The target, a putative DNA-binding protein from the Terrabacteria group: MEGFTSINYGGNKTMESKQEIINLLNTSNLEYEVISHEAVFTIDEMLALNLPKAKFVAKNLFVRDDKKRNYFLFVVREEKMVNLKQIRERINSCPLSFASESDLYQYLSLPKGAVTPFGVINDKTHNVKVYIDADFKHSLIGVHPNENTATVWLKTKDLVDLIKQHGNQVEYIDF

The starting design, a 71-residue helical minibinder: MSEEYAVMQKYFERKGLPDLDEDEILALLGLDEDEFDDLVDLIVQKAGGTIDAAADLSPEQKDALIEEFKQ

Modelled complex:
């Protein structure tokens, strides 16, 4: 299973990716909770799991501009609908489109269904820009630990600090 | 054909209408290009956040989203 979705160059991502995130959190001395679960691919599947703290789970949208030069990760309250035409104006970008699974693998080394801000630890060029829903400010946030078979909850501020420490741009925005 | 139109081409194919072009897709949906982009954006966001996830949703899931969009 593990070898099918990851090329040996870059490691086995299903087992190593989740454990890499857990190790990062532990070595950073951060508080977190993790729950393993069956693979989920849609927001509705995620909600149907009835996990504790489901209200803090983010939906994550991988976005690019029309020139395929800039890539963005929008981390949004699950009940909101993002309007790419409006967000383009707020972030002063060329027209935006949703990115592909191929883009997801190329820039964040993430498998299908596992869009998550933790993926930025794989972005060695720090090109992906992260925008986090301001509604998560002063809150917990639930996101996948680079695998769609688990969910991690931690303080949003701690997630933001990890992204900054890795070197990626991160901002709060109203979606 | 763009990836956005491919999402709906797959939907119509699974409903028995293969090989539609972009104009045919818009006509069947009753949408202009801007409305179509908004529909695909809705589908992506419900599906898991990439264009490929949107393409992989079942026809029944897309039916529900099309109905929601046209409210």
């Amino acid at each position: 299973m593990e070898g099918f979705t990851s090329i040996n160059y870059g490691g086995n991502k299903t087992m190593e990716s989740k454990q890499e995130i857990i190790n990062l959190l532990n070595t950073s001395n951060l508080e977190y909770e993790v729950i393993s679960h069956e693979a989920v691919f849609t927001i509705d599947e995620m909600l149907a799991l009835n996990l504790p703290k489901a209200k803090f789970v983010a939906k994550n949208l991988f976005v690019r501009d029309d020139k395929k030069r800039n890539y963005f990760l929008f981390v949004v309250r699950e009940e909101k609908m993002v309007n790419l035409k409006q967000i383009r104006e707020r972030i002063n970008s060329c027209p935006l489109s949703f990115a592909s699974e191929s883009d997801l693998y190329q820039y964040l080394s993430l498998p299908k269904g596992a869009v998550t801000p933790f993926g930025v630890i794989n972005d060695k060029t720090h090109n992906v820009k992260v925008y986090i829903d301001a509604d998560f400010k002063h809150s917990l946030i639930g996101v996948h630990p680079n695998e769609n078979t688990a969910t991690v909850w931690l303080k949003t501020k701690d997630l933001v600090d990890l992204i900054k420490q890795h070197g990626n741009q991160v901002e709060y925005i109203d979606f | 054909m763009s990836e956005e139109y491919a999402v709906m081409q797959k939907y119509f194919e699974r409903k028995g209408l293969p090989d539609l072009d972009e104009d045919e897709i818009l006509a069947l949906l009753g949408l202009d290009e801007d409305e179509f982009d908004d529909l695909v954006d809705l589908i992506v966001q419900k599906a898991g956040g990439t264009i490929d996830a949107a393409a992989d949703l079942s026809p029944e899931q897309k039916d529900a989203l099309i109905e929601e969009f046209k409210q």

The site combines strands carrying the target's K59, L61, F62 and F98 with loops around T42, M81 and S100. The binder's third helix lies against M81 and F98, and its D34 and D38 form salt bridges with the target's K85. A short loop leads into the fourth helix, and along this stretch binder G49 and I51 make backbone-to-backbone hydrogen bonds with target F62 and A99, respectively. Every structure and effect on binding described here is computed, not measured.

Each variant is compared with the working design, the best sequence up to that point. The first, M8A, leaves predicted affinity about where it was. Position 8 is in the binder's first helix, and neither methionine nor alanine has a lasting contact with the target, so there is little at the interface for the mutation to change. The starting sequence remains the working design.

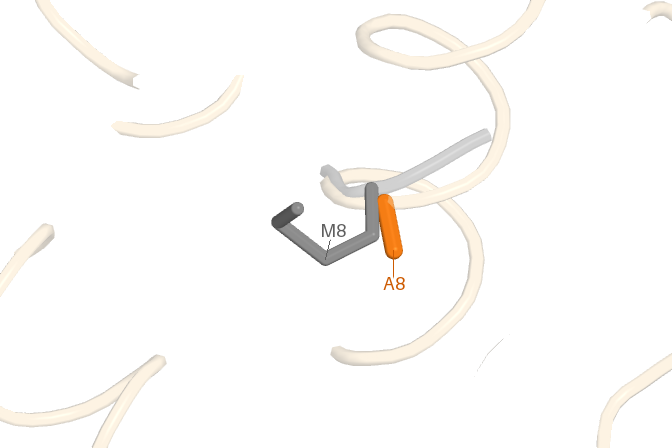
M8A, with the old side chain in gray and the new one in orange; target residues, blue in the close-ups, are too distant to appear here. In every panel, a dashed line is a polar contact in that particular model; the text follows the consensus of the predictions, so the two can differ.

D38N/I51Y is disfavored by the calculation and is set aside. Removing the charge at binder position 38 ends its salt bridge with the target's K85. The tyrosine rests against target F98, giving up isoleucine's backbone bond to A99 and contact with S100. Nearby, binder G49 loses its bond to F62, and T50 and D52 leave S100. The large ring may displace this whole segment, though either mutation could account for the loss.

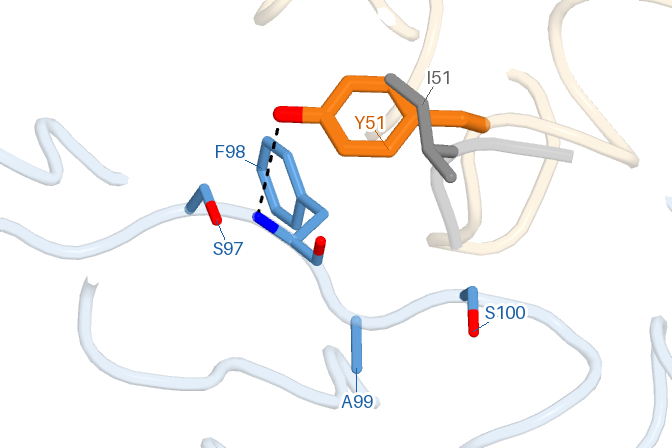
I51Y beside the target's S97, F98, A99 and S100.

M8A/D56N brings a predicted gain, and both mutations enter the working design. Position 8 still has no steady partner. In the fourth helix, D56 had a salt bridge with the target's K112, whereas asparagine only grazes F41, T42 and K112. Since M8A alone made little difference, D56N is the likelier cause. A lost salt bridge does not explain a gain, but less negative charge near the target's E101 might.

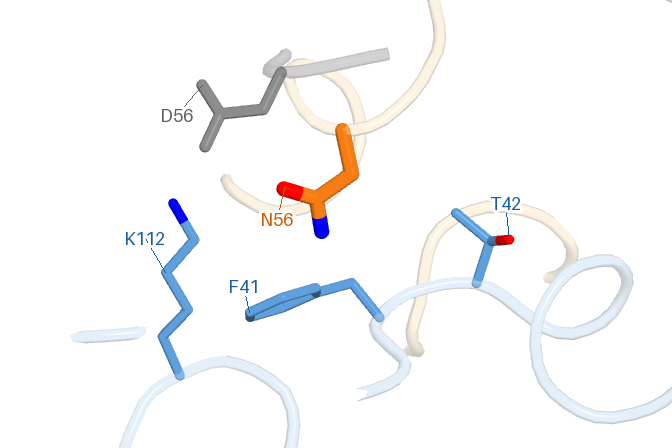
D56N with the target's F41, T42 and K112.

With G49F, predicted affinity falls sharply. Phenylalanine in the binder's loop reaches target T42, I43, K59 and L61, but the backbone bond to F62 disappears. Binder K46 also exchanges a backbone bond to target I43 for a salt bridge with D44. Glycine, having no side chain, probably lets the two backbones approach closely, and the added packing does not appear to compensate. G49 stays.

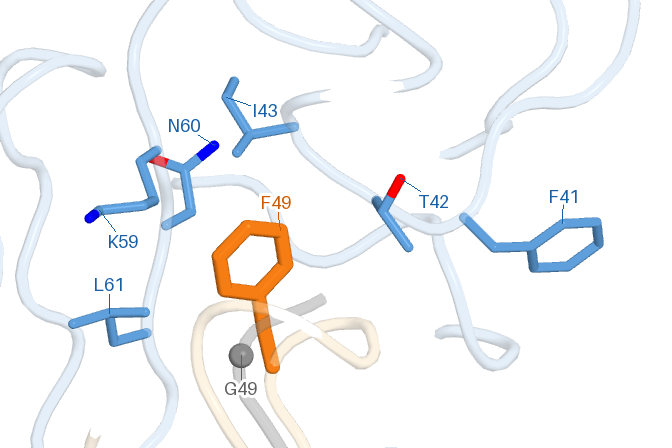
G49F among the target's T42, I43, K59 and L61.

L42F produces a large predicted loss and is dropped. Both side chains sit against the target's M81, but with phenylalanine the rest of the third helix suffers: binder D34 and D38 lose their bonds to K85, and D41 comes away from L84. A rigid aromatic ring may prop the helix off the surface.

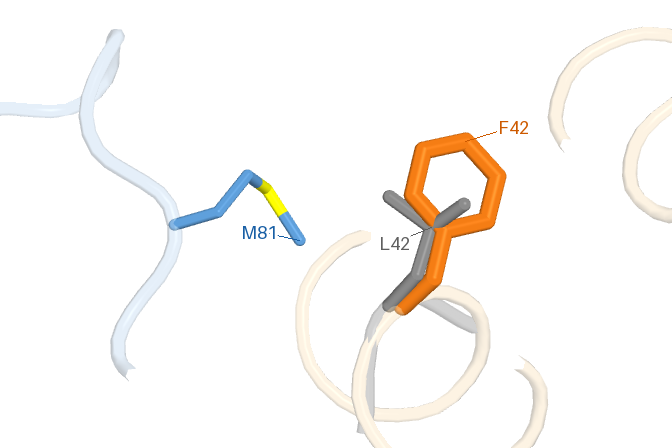
L42F next to the target's M81.

The calculation strongly disfavors D38N/G49S, so the working design stands. N38 again gives up the salt bridge with target K85. Serine hydrogen bonds to the backbone of target N60 and touches L61, yet the backbone bonds to F62 and I43 are lost and binder K46 pairs with D44, just as with G49F. The two mutations' effects cannot be separated, but the repeated pattern suggests that even a small side chain at 49 disturbs the loop.

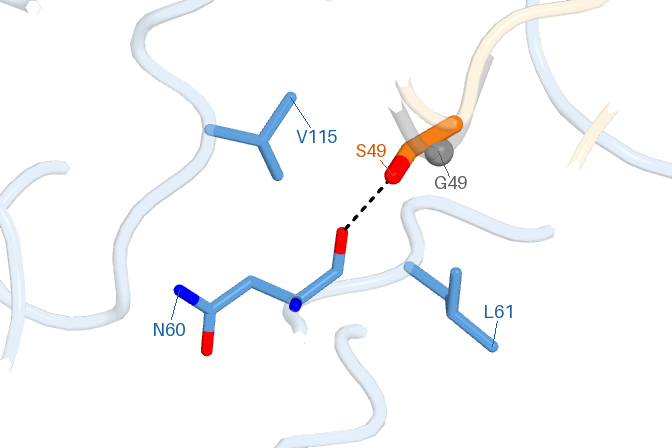
G49S with the target's N60, L61 and V115.

For L42M, predicted affinity is essentially unchanged, and leucine is retained. Methionine keeps the contact with target M81, although binder D41 slips off L84. Unlike phenylalanine, it spares the bonds to target K85, perhaps because a flexible chain can adapt to the available space.

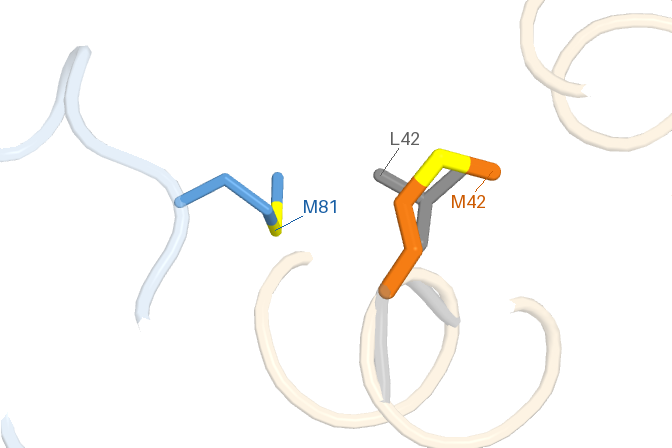
L42M next to the target's M81.

K46R/I51L makes predicted affinity decrease steeply, and neither mutation is kept. Arginine preserves the third helix's backbone bond to target I43, and leucine preserves the one to A99. What disappears is position 51's contact with target S100, along with a backbone hydrogen bond between binder D34 and K85. Isoleucine branches closer to the backbone than leucine and may fit better here, but these modest changes do not fully explain so large a drop.

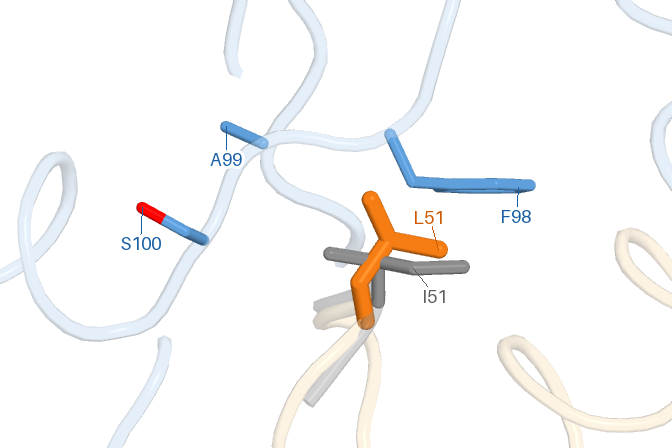
I51L alongside the target's F98, A99 and S100.

Q45W is heavily disfavored by the calculation and is discarded. The binder's glutamine sits at the center of the site, hydrogen bonding to target K59 and the backbone of V82 while touching L61, M81, V82 and F98. With tryptophan, the binder cannot be placed reliably, so its new contacts are unknown. The ring is presumably too bulky for this enclosed spot, and it cannot reproduce an amide's ability to both donate and accept hydrogen bonds.

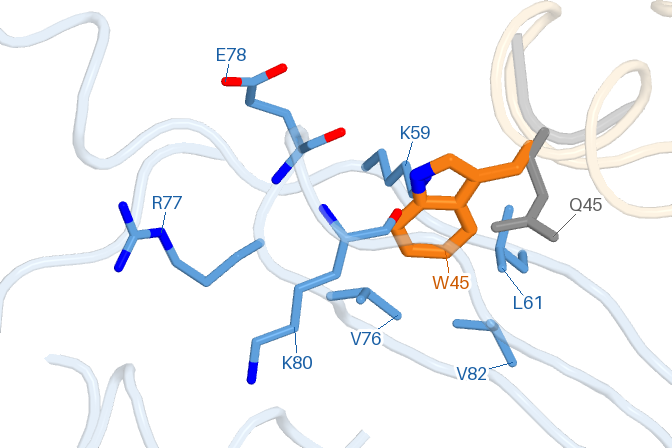
Q45W laid onto the earlier design's pose, with target residues including K59, L61, K80 and V82.

Predicted affinity decreases with D37N/N56D, and the working design keeps D37 and N56. Binder position 37 loses a glancing contact with target K85, while D34 and D41 lose contacts with K85 and L84. The restored D56 recovers its salt bridge with target K112 but also lies near the negatively charged E101. That fits the idea that repulsion offsets the salt bridge, although D37N may share the blame.

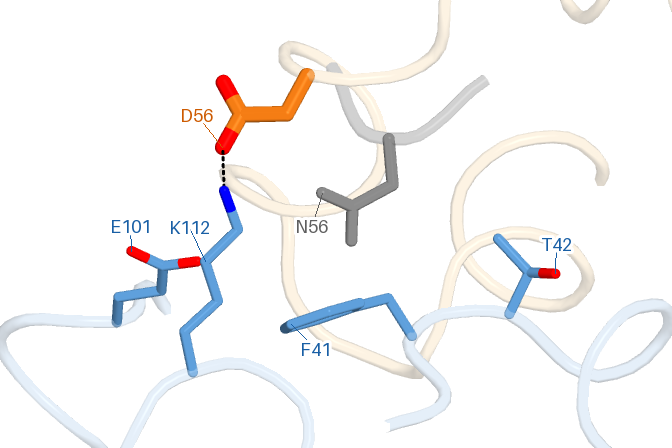
N56D with the target's F41, T42, E101 and K112.

D52K/N56S gives a large predicted loss and is not carried forward. Binder D52 lies close to the like charge of target E101, so a lysine might seem a natural match. However, D52 also nestles against S100 and E101 and hydrogen bonds to the E101 backbone, whereas N56 makes only faint contacts. The variant has no trustworthy modelled position on the target. Losing aspartate as a hydrogen bond acceptor is a plausible cause, but serine's part is unresolved.

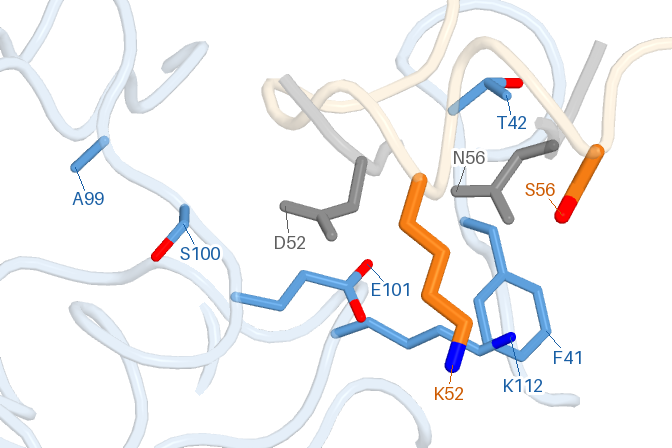
D52K/N56S near the target's F41, T42, S100, E101 and K112.

With E3D/L42V, predicted affinity rises, and the pair joins the working design. Both mutations shorten a side chain while keeping its partner: D3 in the first helix still forms a salt bridge with target R64, and V42 still meets M81. The contacts do not reveal which matters. A compact valine might let the third helix settle more easily, which would be consistent with methionine being tolerated and phenylalanine disfavored.

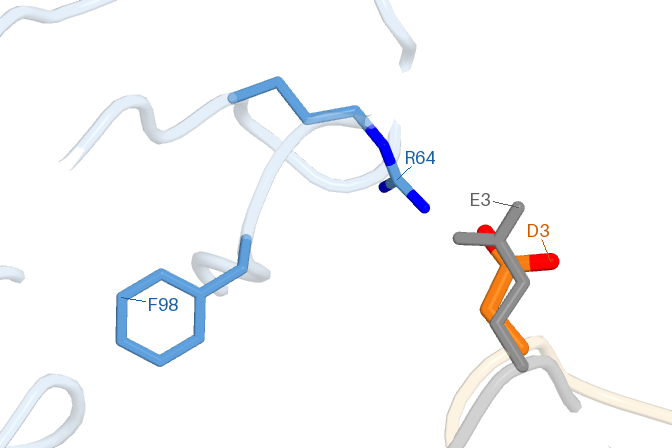
E3D with the target's R64 and F98.

T50L/I51A sends predicted affinity far down, so T50 and I51 remain. Leucine in the binder's loop trades target S100 for E101, L104 and K112. Alanine keeps the backbone bond to A99 but touches F98 in place of S100. Farther off, binder D3 loses its salt bridge with R64, and K46 again switches from the I43 backbone to D44. Together, the mutations seem to shift how the binder sits.

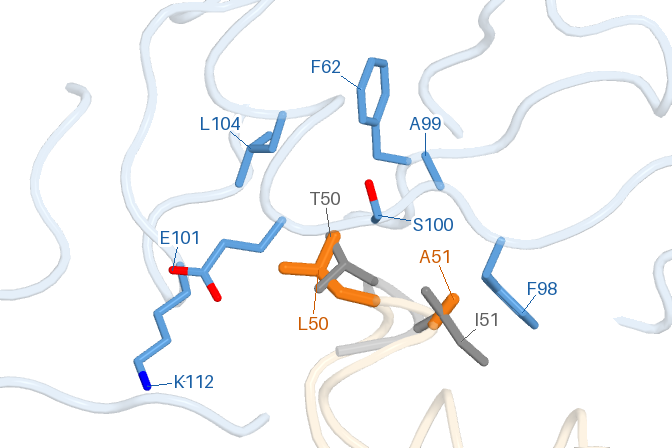
T50L/I51A among the target's F98, A99, S100, E101, L104 and K112.

D41N is neither favored nor disfavored by the calculation, and aspartate stays. In the third helix, D41 leans on target L84 and F98. Asparagine keeps F98 and replaces the L84 contact with a hydrogen bond to the V82 backbone. This looks like an even trade, suggesting that the charge at 41 is not essential.

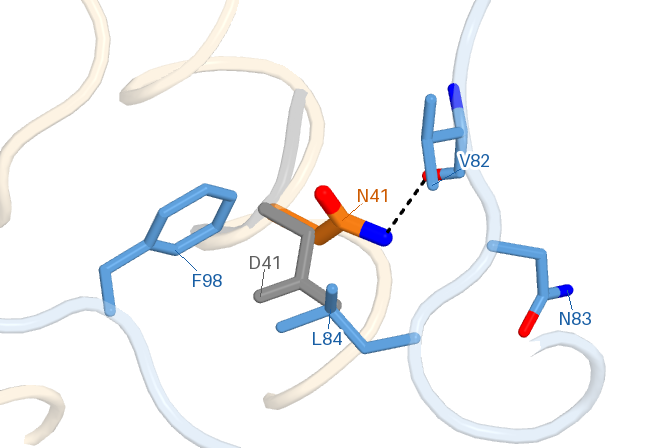
D41N with the target's V82, N83, L84 and F98.

Predicted affinity increases with Q45N, which is adopted. Asparagine is one carbon shorter, yet it keeps the hydrogen bonds to target K59 and the V82 backbone and still touches M81 and V82. It lets go of L61 and F98, and binder D3 loses its salt bridge with R64, while D41 gains a hydrogen bond to the L84 backbone. The shorter amide may draw the helix closer in a spot where tryptophan apparently has no room.

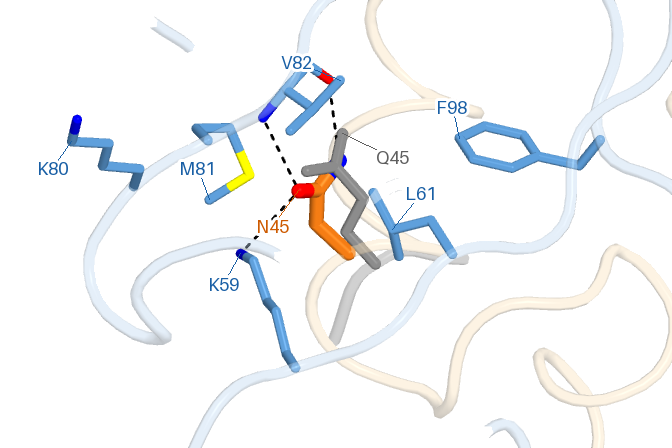
Q45N surrounded by the target's K59, L61, M81, V82 and F98.

The best design overall carries E3D/M8A/L42V/Q45N/D56N. It shows a large predicted gain over the start, and its interface is modelled with confidence.

Its sequence: MSDEYAVAQKYFERKGLPDLDEDEILALLGLDEDEFDDLVDVIVNKAGGTIDAAANLSPEQKDALIEEFKQ

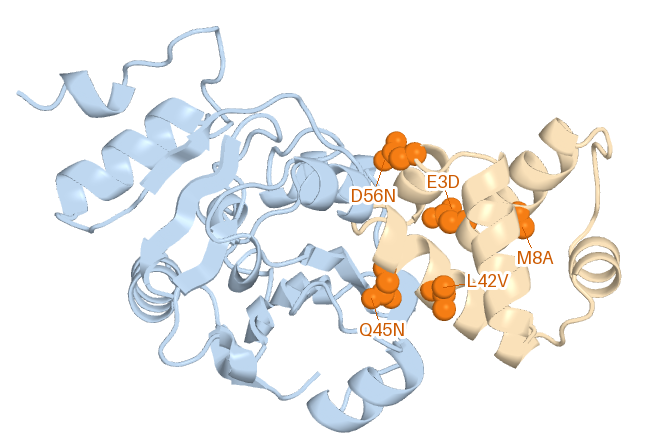
The whole final complex, with the target in pale blue, the binder in pale orange and side chains that differ from the start as orange spheres.

The predictions favor a binder whose third helix fits closely against this target. That means a short amide at position 45 to bond with the target's K59 and V82, and an aliphatic residue such as valine at 42 against M81. Aromatic rings at either position are strongly disfavored. Binder V44 and D41 cover the target's F98, with asparagine tolerated at 41. An acidic residue at 38 supplies the salt bridge to target K85, though its removal was only tested alongside other mutations.

Beyond that, the predictions favor preserving the backbone bonds from binder K46, G49 and I51 to target I43, F62 and A99. Glycine appears to suit 49 best, with T50, I51 and D52 retained against the target's S100 and E101, and neutral asparagine seems preferable to aspartate at 56. Larger side chains in the binder's loop are best avoided: the variants carrying them find new contacts, but each gives up backbone pairing and loses predicted affinity.